Designing a nanobody against an Oceanotoga acetyltransferase

The target is a GNAT family acetyltransferase from Oceanotoga: MKSLLKDIQICKKNYSDYIRYEIYHKKENARIGSISLKGILFINESLKKGYEFGYGINKDFWNKGIMTESVKLFSNDFFTNFKQYVLYAETLKGNIASQKVLRNNDFKIIYEKTLTYIWLKEKSF

The starting nanobody, numbered sequentially along its chain, is: QVQLVESGGGSVQAGGSLRLSCAASGSISSLQYLAWFRQAPGKGREGVAVIGRVIVYADAVKGRFTISQDNAKNTLYLQMNSLKPEDTAMYYCAAKDRYYWYSDNFIDEKDYYWGQGTQVTVSS

Folding the sequences together gives this model.
């Protein structure tokens, strides 16, 4: 497999209420997706302070490993800049594609709601 | 902005059926998630069924309830068969704007548009 990072660029942008990483196809200079951080979230009092995030990519780029690599780059940047925080994500129980992205990035399911799973990743030492 | 109005609730004996409807004031084809939630007295609101990237049902209703949508009528439905007293609750229609193309979104339910609810009461 050719390196997907060669053709993909991720650009961090700061907004007043959130941070967004835009995913670009380098040669076409076109945005193909994004990763967004929402503010600090507590699921319950015993959970670590952290950020929820979500992500999307144009359907034409699905199943090519691009989203998995993009989340990897994003999470590395996140833990470099937000050392005391964890990352949370939520997936529908049947959304296998999104669950694979999270599993391949070392997220673990920590809580189950009626329709969804809540995932967590902590900084690796 | 989207407004959601539920209808079709009522009282029924156990084993009966009801069909809930949720009329939307805007196009539901632009919404990412269409869902039914319910809240029994003294309990928290819980998800019942969702149409998102996939259709998901709560374990308690699998095989008995069916969620569907009619984009031409801007309406979300919940067909409820084999009703049990445990299904007694206020049922809410909910929707989220299209926000992401891949992941299922943020954890917090306050990002949903909510209807006012319709009561379902199942007597034994």
């Amino acid at each position: 497999m050719k390196s997907l990072l060669k053709d993909i660029q991720i650009c961090k942008k700061n907004y007043s209420d959130y941070i967004r990483y835009e995913i670009y196809h380098k040669k076409e200079n076109a945005r193909i997706g994004s990763i967004s951080l929402k503010g600090i979230l507590f699921i319950n009092e015993s959970l670590k302070k952290g950020y929820e995030f979500g992500y999307g990519i144009n359907k034409d780029f699905w199943n090519k490993g691009i989203m998995t690599e993009s989340v990897k780059l994003f999470s590395n940047d996140f833990f470099t800049n937000f050392k005391q925080y964890v990352l949370y994500a939520e997936t529908l129980k049947g959304n296998i594609a999104s669950q694979k992205v999270l599993r391949n990035n070392d997220f673990k399911i920590i809580y189950e709601k009626t329709l969804t799973y809540i995932w967590l990743k902590e900084k690796s030492f | 902005q989207v407004q959601l109005v539920e209808s079709g609730g009522g009282s029924v004996q156990a084993g009966g059926s009801l069909r809930l409807s949720c009329a939307a004031s805007g196009s539901i084809s632009s919404l990412q998630y269409l869902a039914w939630f319910r809240q029994a007295p003294g309990k928290g609101r819980e998800g019942v069924a969702v149409i998102g990237r996939v259709i998901v049902y709560a374990d308690a209703v699998k095989g008995r309830f069916t969620i569907s949508q009619d984009n031409a009528k801007n309406t979300l439905y919940l067909q409820m068969n084999s009703l049990k007293p445990e299904d007694t609750a206020m049922y809410y229609c909910a929707a989220k704007d299209r926000y992401y193309w891949y992941s299922d979104n943020f954890i917090d339910e306050k990002d949903y548009y909510w209807g006012q609810g319709t009561q379902v009461t199942v007597s034994s």

All structures and outcomes here are computed predictions, untested by experiment.

What happens with alanine in place of the nanobody's Val56, arginine in place of Tyr102 and asparagine in place of Phe106? Val56 rests on target Leu92 and Leu115, Tyr102 fills a pocket including target Tyr55, Trp62 and Met67, and Phe106 grazes the target. The mutant ranks far worse, with no reliable pose. Putting a charge in that largely nonpolar pocket may be costly.

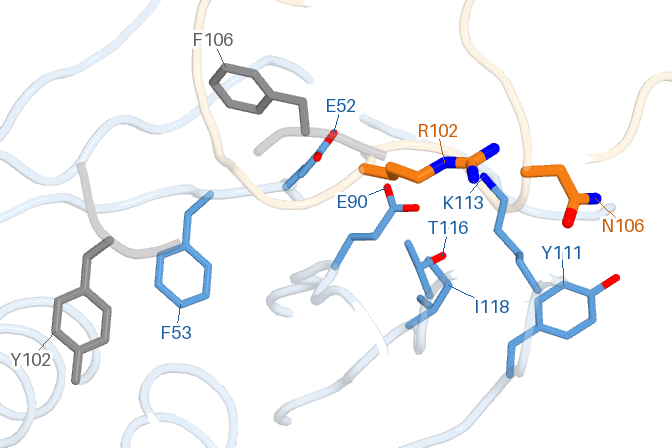
Arg102 and Asn106 are laid onto the parent's pose near target Glu52, Phe53 and Glu90, with old side chains gray, new ones orange and target residues blue. In every panel, a dashed line is a polar contact in that particular model; some don't hold up in repeat predictions, and the text doesn't count them.

How about leucine in place of Ile107 and asparagine in place of Asp108? In this CDR3 stretch, Ile107 lies against target Leu41, Ile43, Glu52, Glu90 and Ile118, while Asp108 has no steady partner. The pair is predicted to be tolerated, ranking about level, and the parent sequence stays. Leucine keeps the backbone hydrogen bond to target Glu90 and part of the packing, as suits a similar side chain.

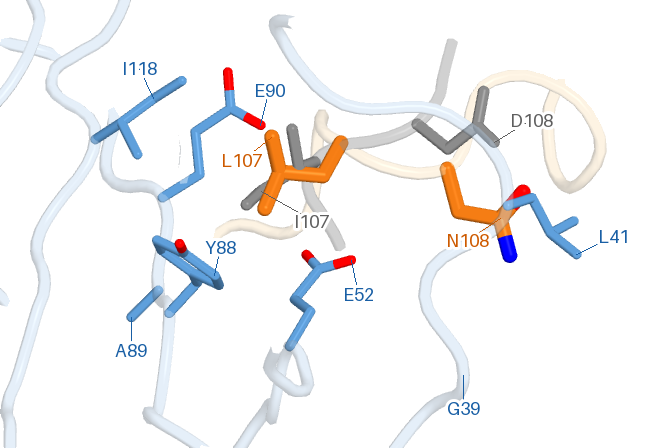
Leu107 and Asn108 are shown with target Leu41, Glu52, Glu90 and Ile118.

Suppose we put isoleucine in place of Val56, methionine in place of Phe106, phenylalanine in place of Ile107 and glutamine in place of Asp108? Of these, only Val56 and Ile107 pack firmly on the target. Predicted affinity falls sharply. No dependable pose emerges, so contacts cannot tell us why.

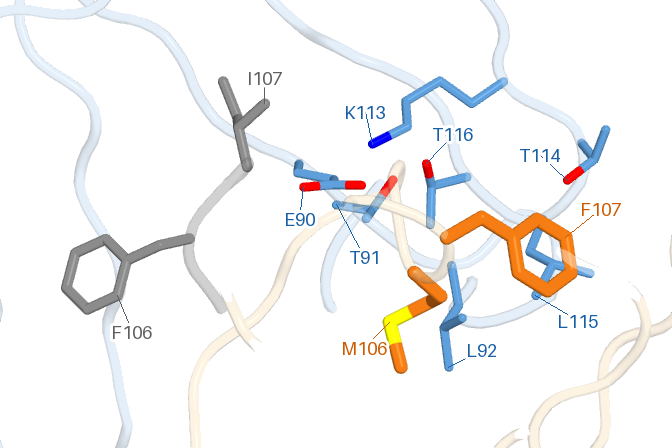
Phe107 and Met106 are laid onto the parent's pose near target Glu90, Leu92 and Thr116.

What of glutamine in place of Arg53, methionine in place of Asn105, phenylalanine in place of Ile107 and asparagine in place of Asp108? Arg53 leans on target Trp62, Asn105 skims target Glu52 and Glu90, and the other two sit as before. This mutant ranks better and becomes the parent sequence. Met105 packs against target Gly54 and Tyr55, and Phe107 against target Glu90 and Lys113, keeping the backbone bond. Added nonpolar contact may help, though no single replacement can claim the gain.

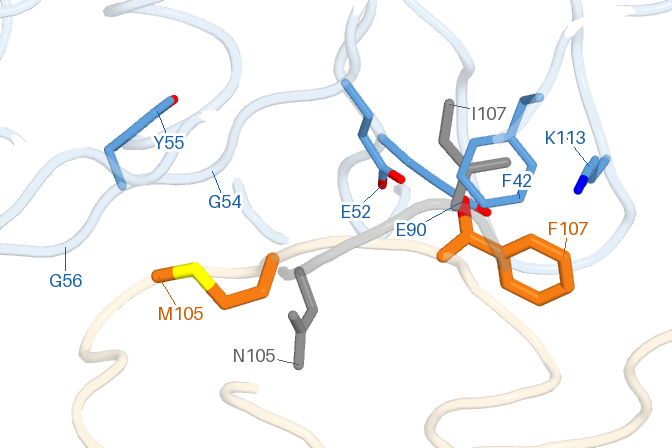
Phe107 and Met105 are shown with target Gly54, Tyr55, Glu90 and Lys113.

Now, what about threonine in place of Ile55, histidine in place of Tyr102 and threonine in place of Phe106? The nanobody's Ile55 has no steady contact, Tyr102 now packs only on target Gly56 and Ile57, and Phe106 covers target Lys38 and Glu52 through Gly54. The mutant is predicted to bind better, and all three are carried forward. The pose shifts, His102 touches lightly, and Thr106 hydrogen-bonds to the backbone of target Tyr55 through both backbone and side chain. A small hydroxyl-bearing residue plausibly suits this exposed strand edge.

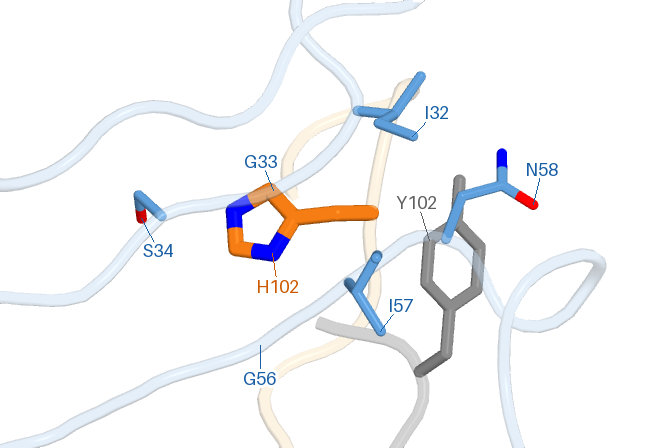
His102 is shown near target Ile32, Ser34, Gly56 and Ile57, with the old binder laid onto the new pose.

What follows from leucine in place of Ala58 and methionine in place of Thr106? Ala58 touches target Thr114, and Thr106 makes the bonds just described. The mutant ranks far worse. Leu58 keeps its contact, but the pose shifts, Met106 moves to target Ile118, and both it and Met105 lose hold of target Tyr55. The strand pairing may depend on threonine.

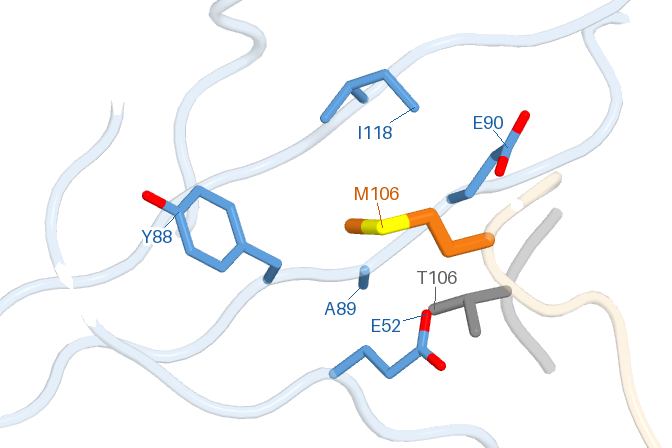
Met106 is shown near target Glu52, Glu90 and Ile118, with the old binder laid onto the new pose.

What would leucine in place of Val54, isoleucine in place of Ser103 and aspartate in place of Phe107 do? Val54 contacts target Leu92 and Gly94, Ser103 brushes target Gly56, and Phe107 pairs its backbone with target Glu90 while packing on it and target Thr116. They are predicted to be severely damaging. The nanobody docks differently, with Ile103 near target Ile43 and Asp107 bonded to target Thr114. An acid is probably ill suited beside target Glu90.

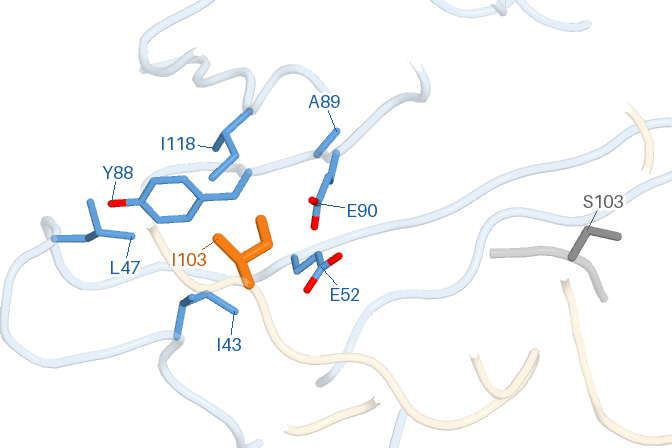
Ile103 is shown near target Ile43, Glu52 and Tyr88, with the old binder laid onto the new pose.

And serine in place of both Ala58 and Phe107, which sit on target Thr114 and on target Glu90 and Thr116, respectively? Predicted affinity drops steeply. Ser58 holds its contact, but Ser107 turns to target Glu52 in a shifted pose, and Met105 leaves target Tyr55. This suggests that a large nonpolar residue at 107 helps position the whole loop.

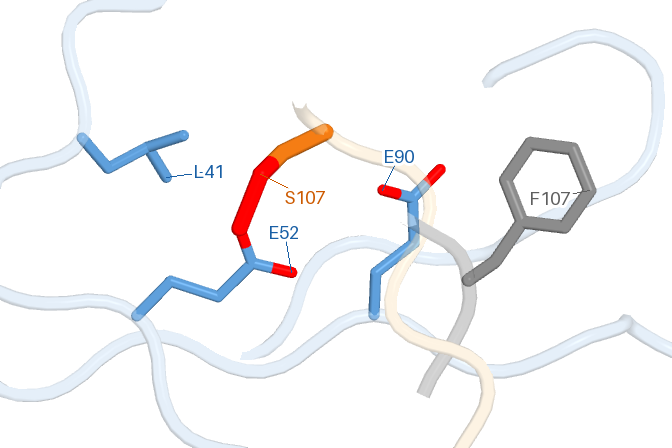
Ser107 is shown near target Leu41, Glu52 and Glu90, with the old binder laid onto the new pose.

What do you expect from phenylalanine in place of Leu31 and glycine in place of Tyr99, where neither old residue steadily touches the target? The pair is predicted to boost binding and joins the parent sequence. The new residues make no steady contact either, while His102 gains a hydrogen bond to target Ser34 and Trp101 loses target Ile32. Any benefit seems indirect, perhaps through loop shape.

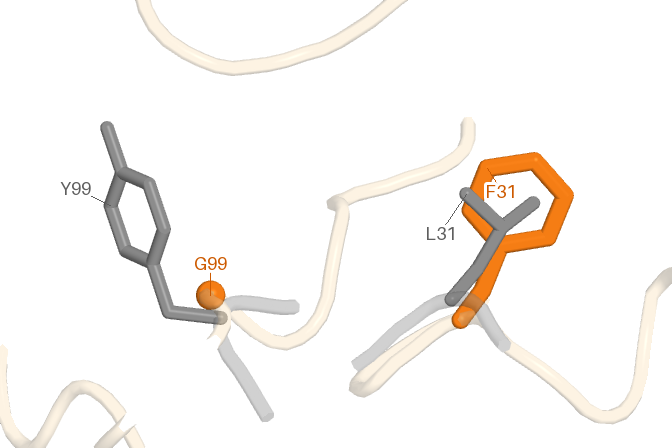
Phe31 and Gly99 are shown, with no target residue close enough to draw.

Where do lysine in place of Tyr33, glycine in place of Ser103 and glutamate in place of Thr106 take us? Tyr33 rests on target Leu92, while Ser103 and Thr106 pair backbones with target Ile57 and Tyr55, respectively. The mutant is predicted to bind far worse. Lys33 still reaches target Leu92 and Glu106 forms a salt bridge with target Lys38, but both backbone pairings vanish. The bridge apparently cannot make up for them.

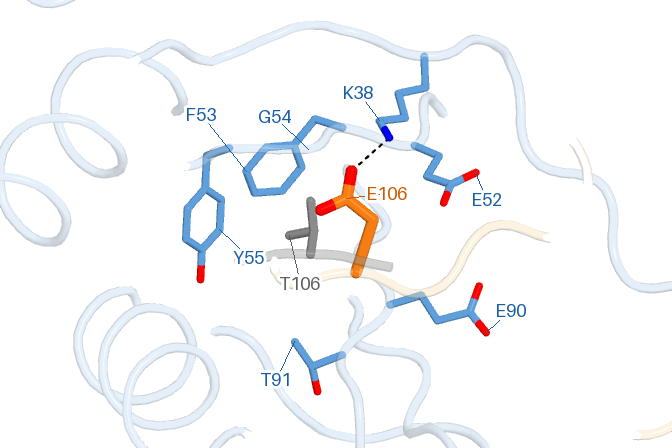
Glu106 is shown with target Lys38, Gly54 and Tyr55.

How does the design fare with glycine in place of Val54, tyrosine in place of His102 and isoleucine in place of Met105? Val54 touches target Leu92 and Gly94, and His102 bonds to target Ser34. Met105 now reaches target Tyr55, Trp62, Ala97 and Ser98, the pocket Tyr102 originally filled. This mutant ranks far worse. Gly54 touches nothing steadily, Tyr102 lacks the hydrogen bond, and Ile105 keeps its backbone bonds but loses target Trp62 and Ala97. Branched isoleucine may reach too little of the pocket.

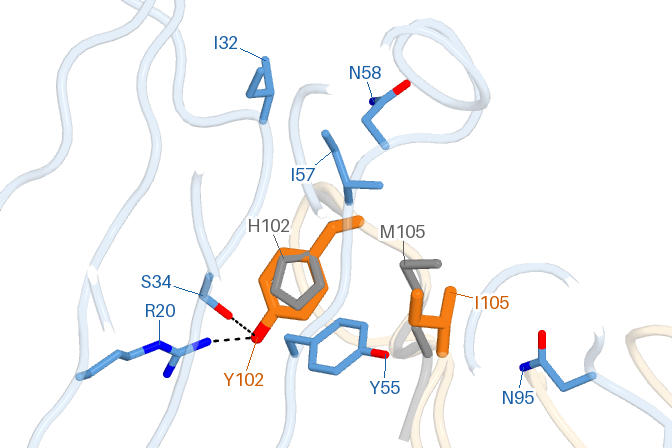
Ile105 and Tyr102 are shown with target Ser34, Tyr55, Ile57 and Asn95.

What if tyrosine in place of His102 comes with threonine in place of Met105, changing the same contacts at target Ser34 and the pocket? The combination is predicted to diminish binding. Tyr102 has no steady partner, and Thr105 bonds to the backbone of target Tyr55 but packs on that residue alone. Again the pocket looks underfilled, although tyrosine may share the cost.

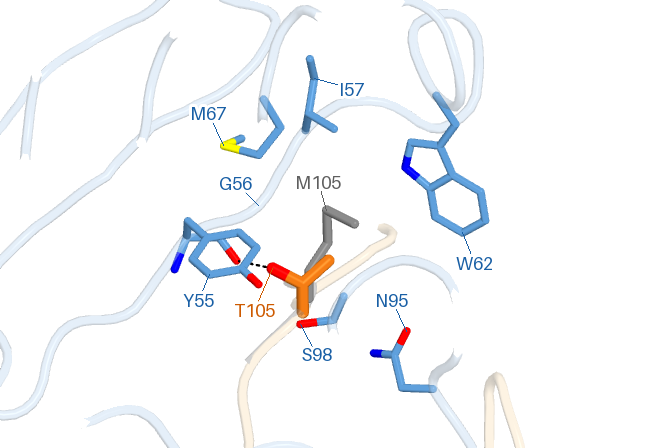
Thr105 is shown with target Tyr55, Trp62, Met67 and Ser98.

What comes of isoleucine in place of Val50, phenylalanine in place of Met105 and leucine in place of Thr106? Val50 lies on target Leu92 and Leu115, and the other two grip target Tyr55 and its surroundings. Predicted affinity falls. Ile50 keeps its contacts and Phe105 reaches target Trp62 but not Ala97, while Leu106 packs without hydrogen-bonding to the strand. Extra nonpolar bulk seems a poor substitute for those bonds.

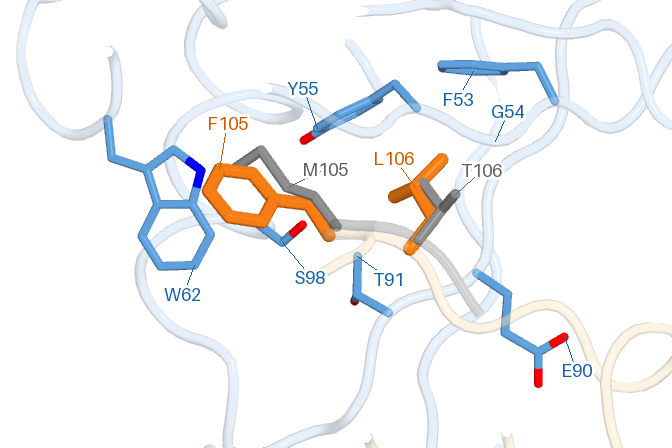
Phe105 and Leu106 are shown with target Phe53, Tyr55, Trp62 and Ser98.

What about glycine in place of both Val54 and Arg98, with phenylalanine in place of Tyr112? Only Val54 has steady contacts, with target Leu92 and Gly94. The set is predicted to be advantageous and enters the parent sequence. None of the new residues steadily touches the target, but Phe107 spreads onto target Thr91 and Leu92, and Asp59 is no longer near the like-charged target Glu112. The loop may settle better, though contacts do not fully explain the gain. His102 loses its bond to target Ser34, so neither that bond nor Val54 appears essential.

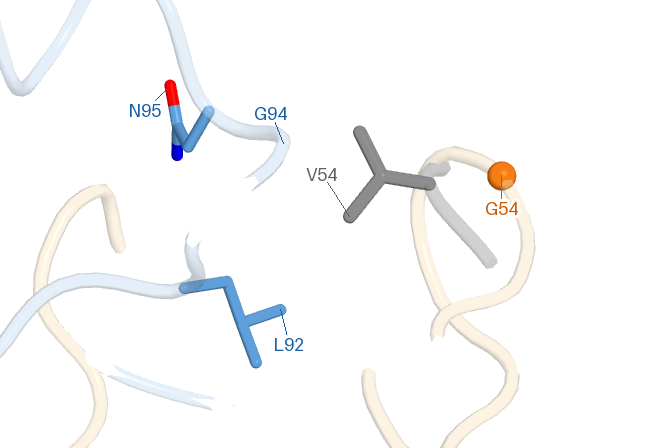
Gly54 is shown with target Leu92, Gly94 and Asn95.

Suppose we try methionine in place of Thr106, isoleucine in place of Phe107, glutamate in place of Asn108 and threonine in place of Asp111? Thr106 and Phe107 pair with target strands, Asn108 bonds to target Glu52, and Asp111 forms a salt bridge with target Lys38. The mutant ranks far worse, and no trustworthy pose is found. Disturbing so many anchors together probably unseats the loop.

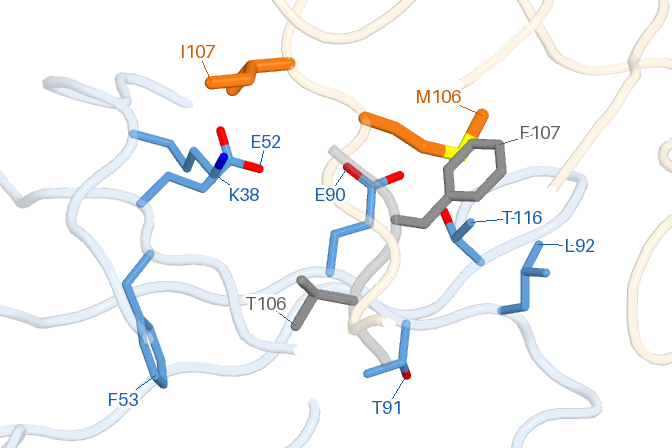
Ile107 and Met106 are laid onto the parent's pose near target Lys38, Glu52, Glu90 and Leu92.

What happens with tyrosine in place of His102 and proline in place of Met105? His102 lies along target Gly33, Gly56 and Ile57, and Met105 fills its pocket as far as target Met67. The pair is predicted to diminish binding greatly. Tyr102 touches target Gly33 and Asn58, while Pro105 loses target Trp62, Met67 and the backbone pairing with target Tyr55. Proline is short and has no amide hydrogen, which likely matters here.

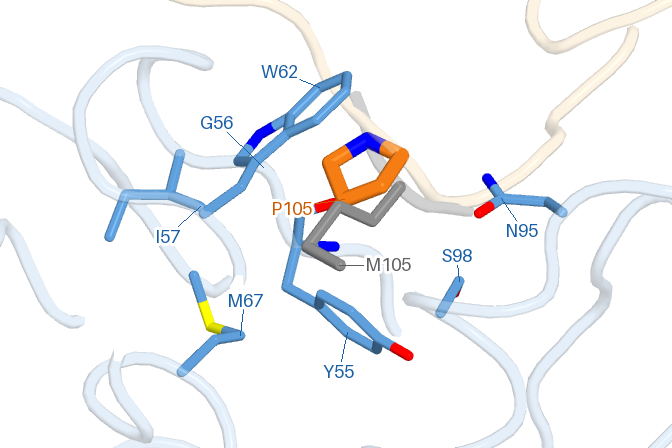
Pro105 is shown with target Tyr55, Trp62, Met67 and Ser98.

The best design is therefore the parent sequence that took in Gly54, Gly98 and Phe112. It ranks far better than the start and has a confidently predicted interface: QVQLVESGGGSVQAGGSLRLSCAASGSISSFQYLAWFRQAPGKGREGVAVIGQGTVYADAVKGRFTISQDNAKNTLYLQMNSLKPEDTAMYYCAAKDGGYWHSDMTFNEKDFYWGQGTQVTVSS

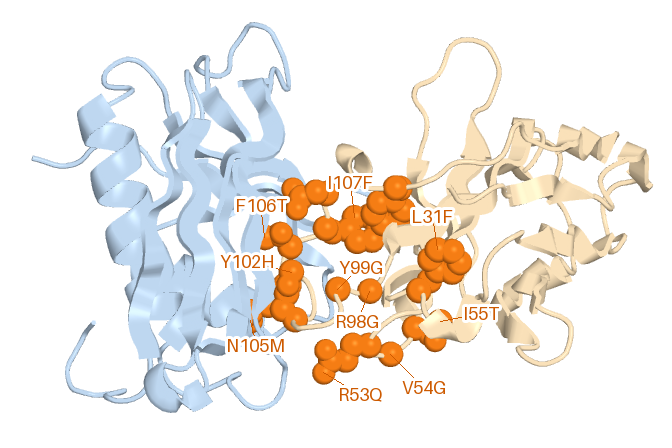
The final complex has the target in pale blue and the binder in pale orange, with side chains that differ from the start as orange spheres.

So what does this target want? The predictions favor a CDR3 that pairs its backbone with the target's strands, through Ser103 to target Ile57, Met105 and Thr106 to target Tyr55, and Phe107 to target Glu90. They favor a long, flexible nonpolar side chain at 105 for the pocket at target Trp62 and Met67, a small hydroxyl-bearing one at 106, and a large nonpolar one at 107. Around these, the nanobody's Trp101 and His102 cover the strand at target Gly33, and its Tyr33, Val50 and Val56 cover target Leu92 and Leu115. Its Asn108 and Lys110 meet target Glu52, and its Asp111 meets target Lys38.

The predictions disfavor short or rigid residues at 105, longer ones at 106, small polar or acidic ones at 107, and trading backbone pairing for a salt bridge. Because replacements always came in groups, each preference remains an inference.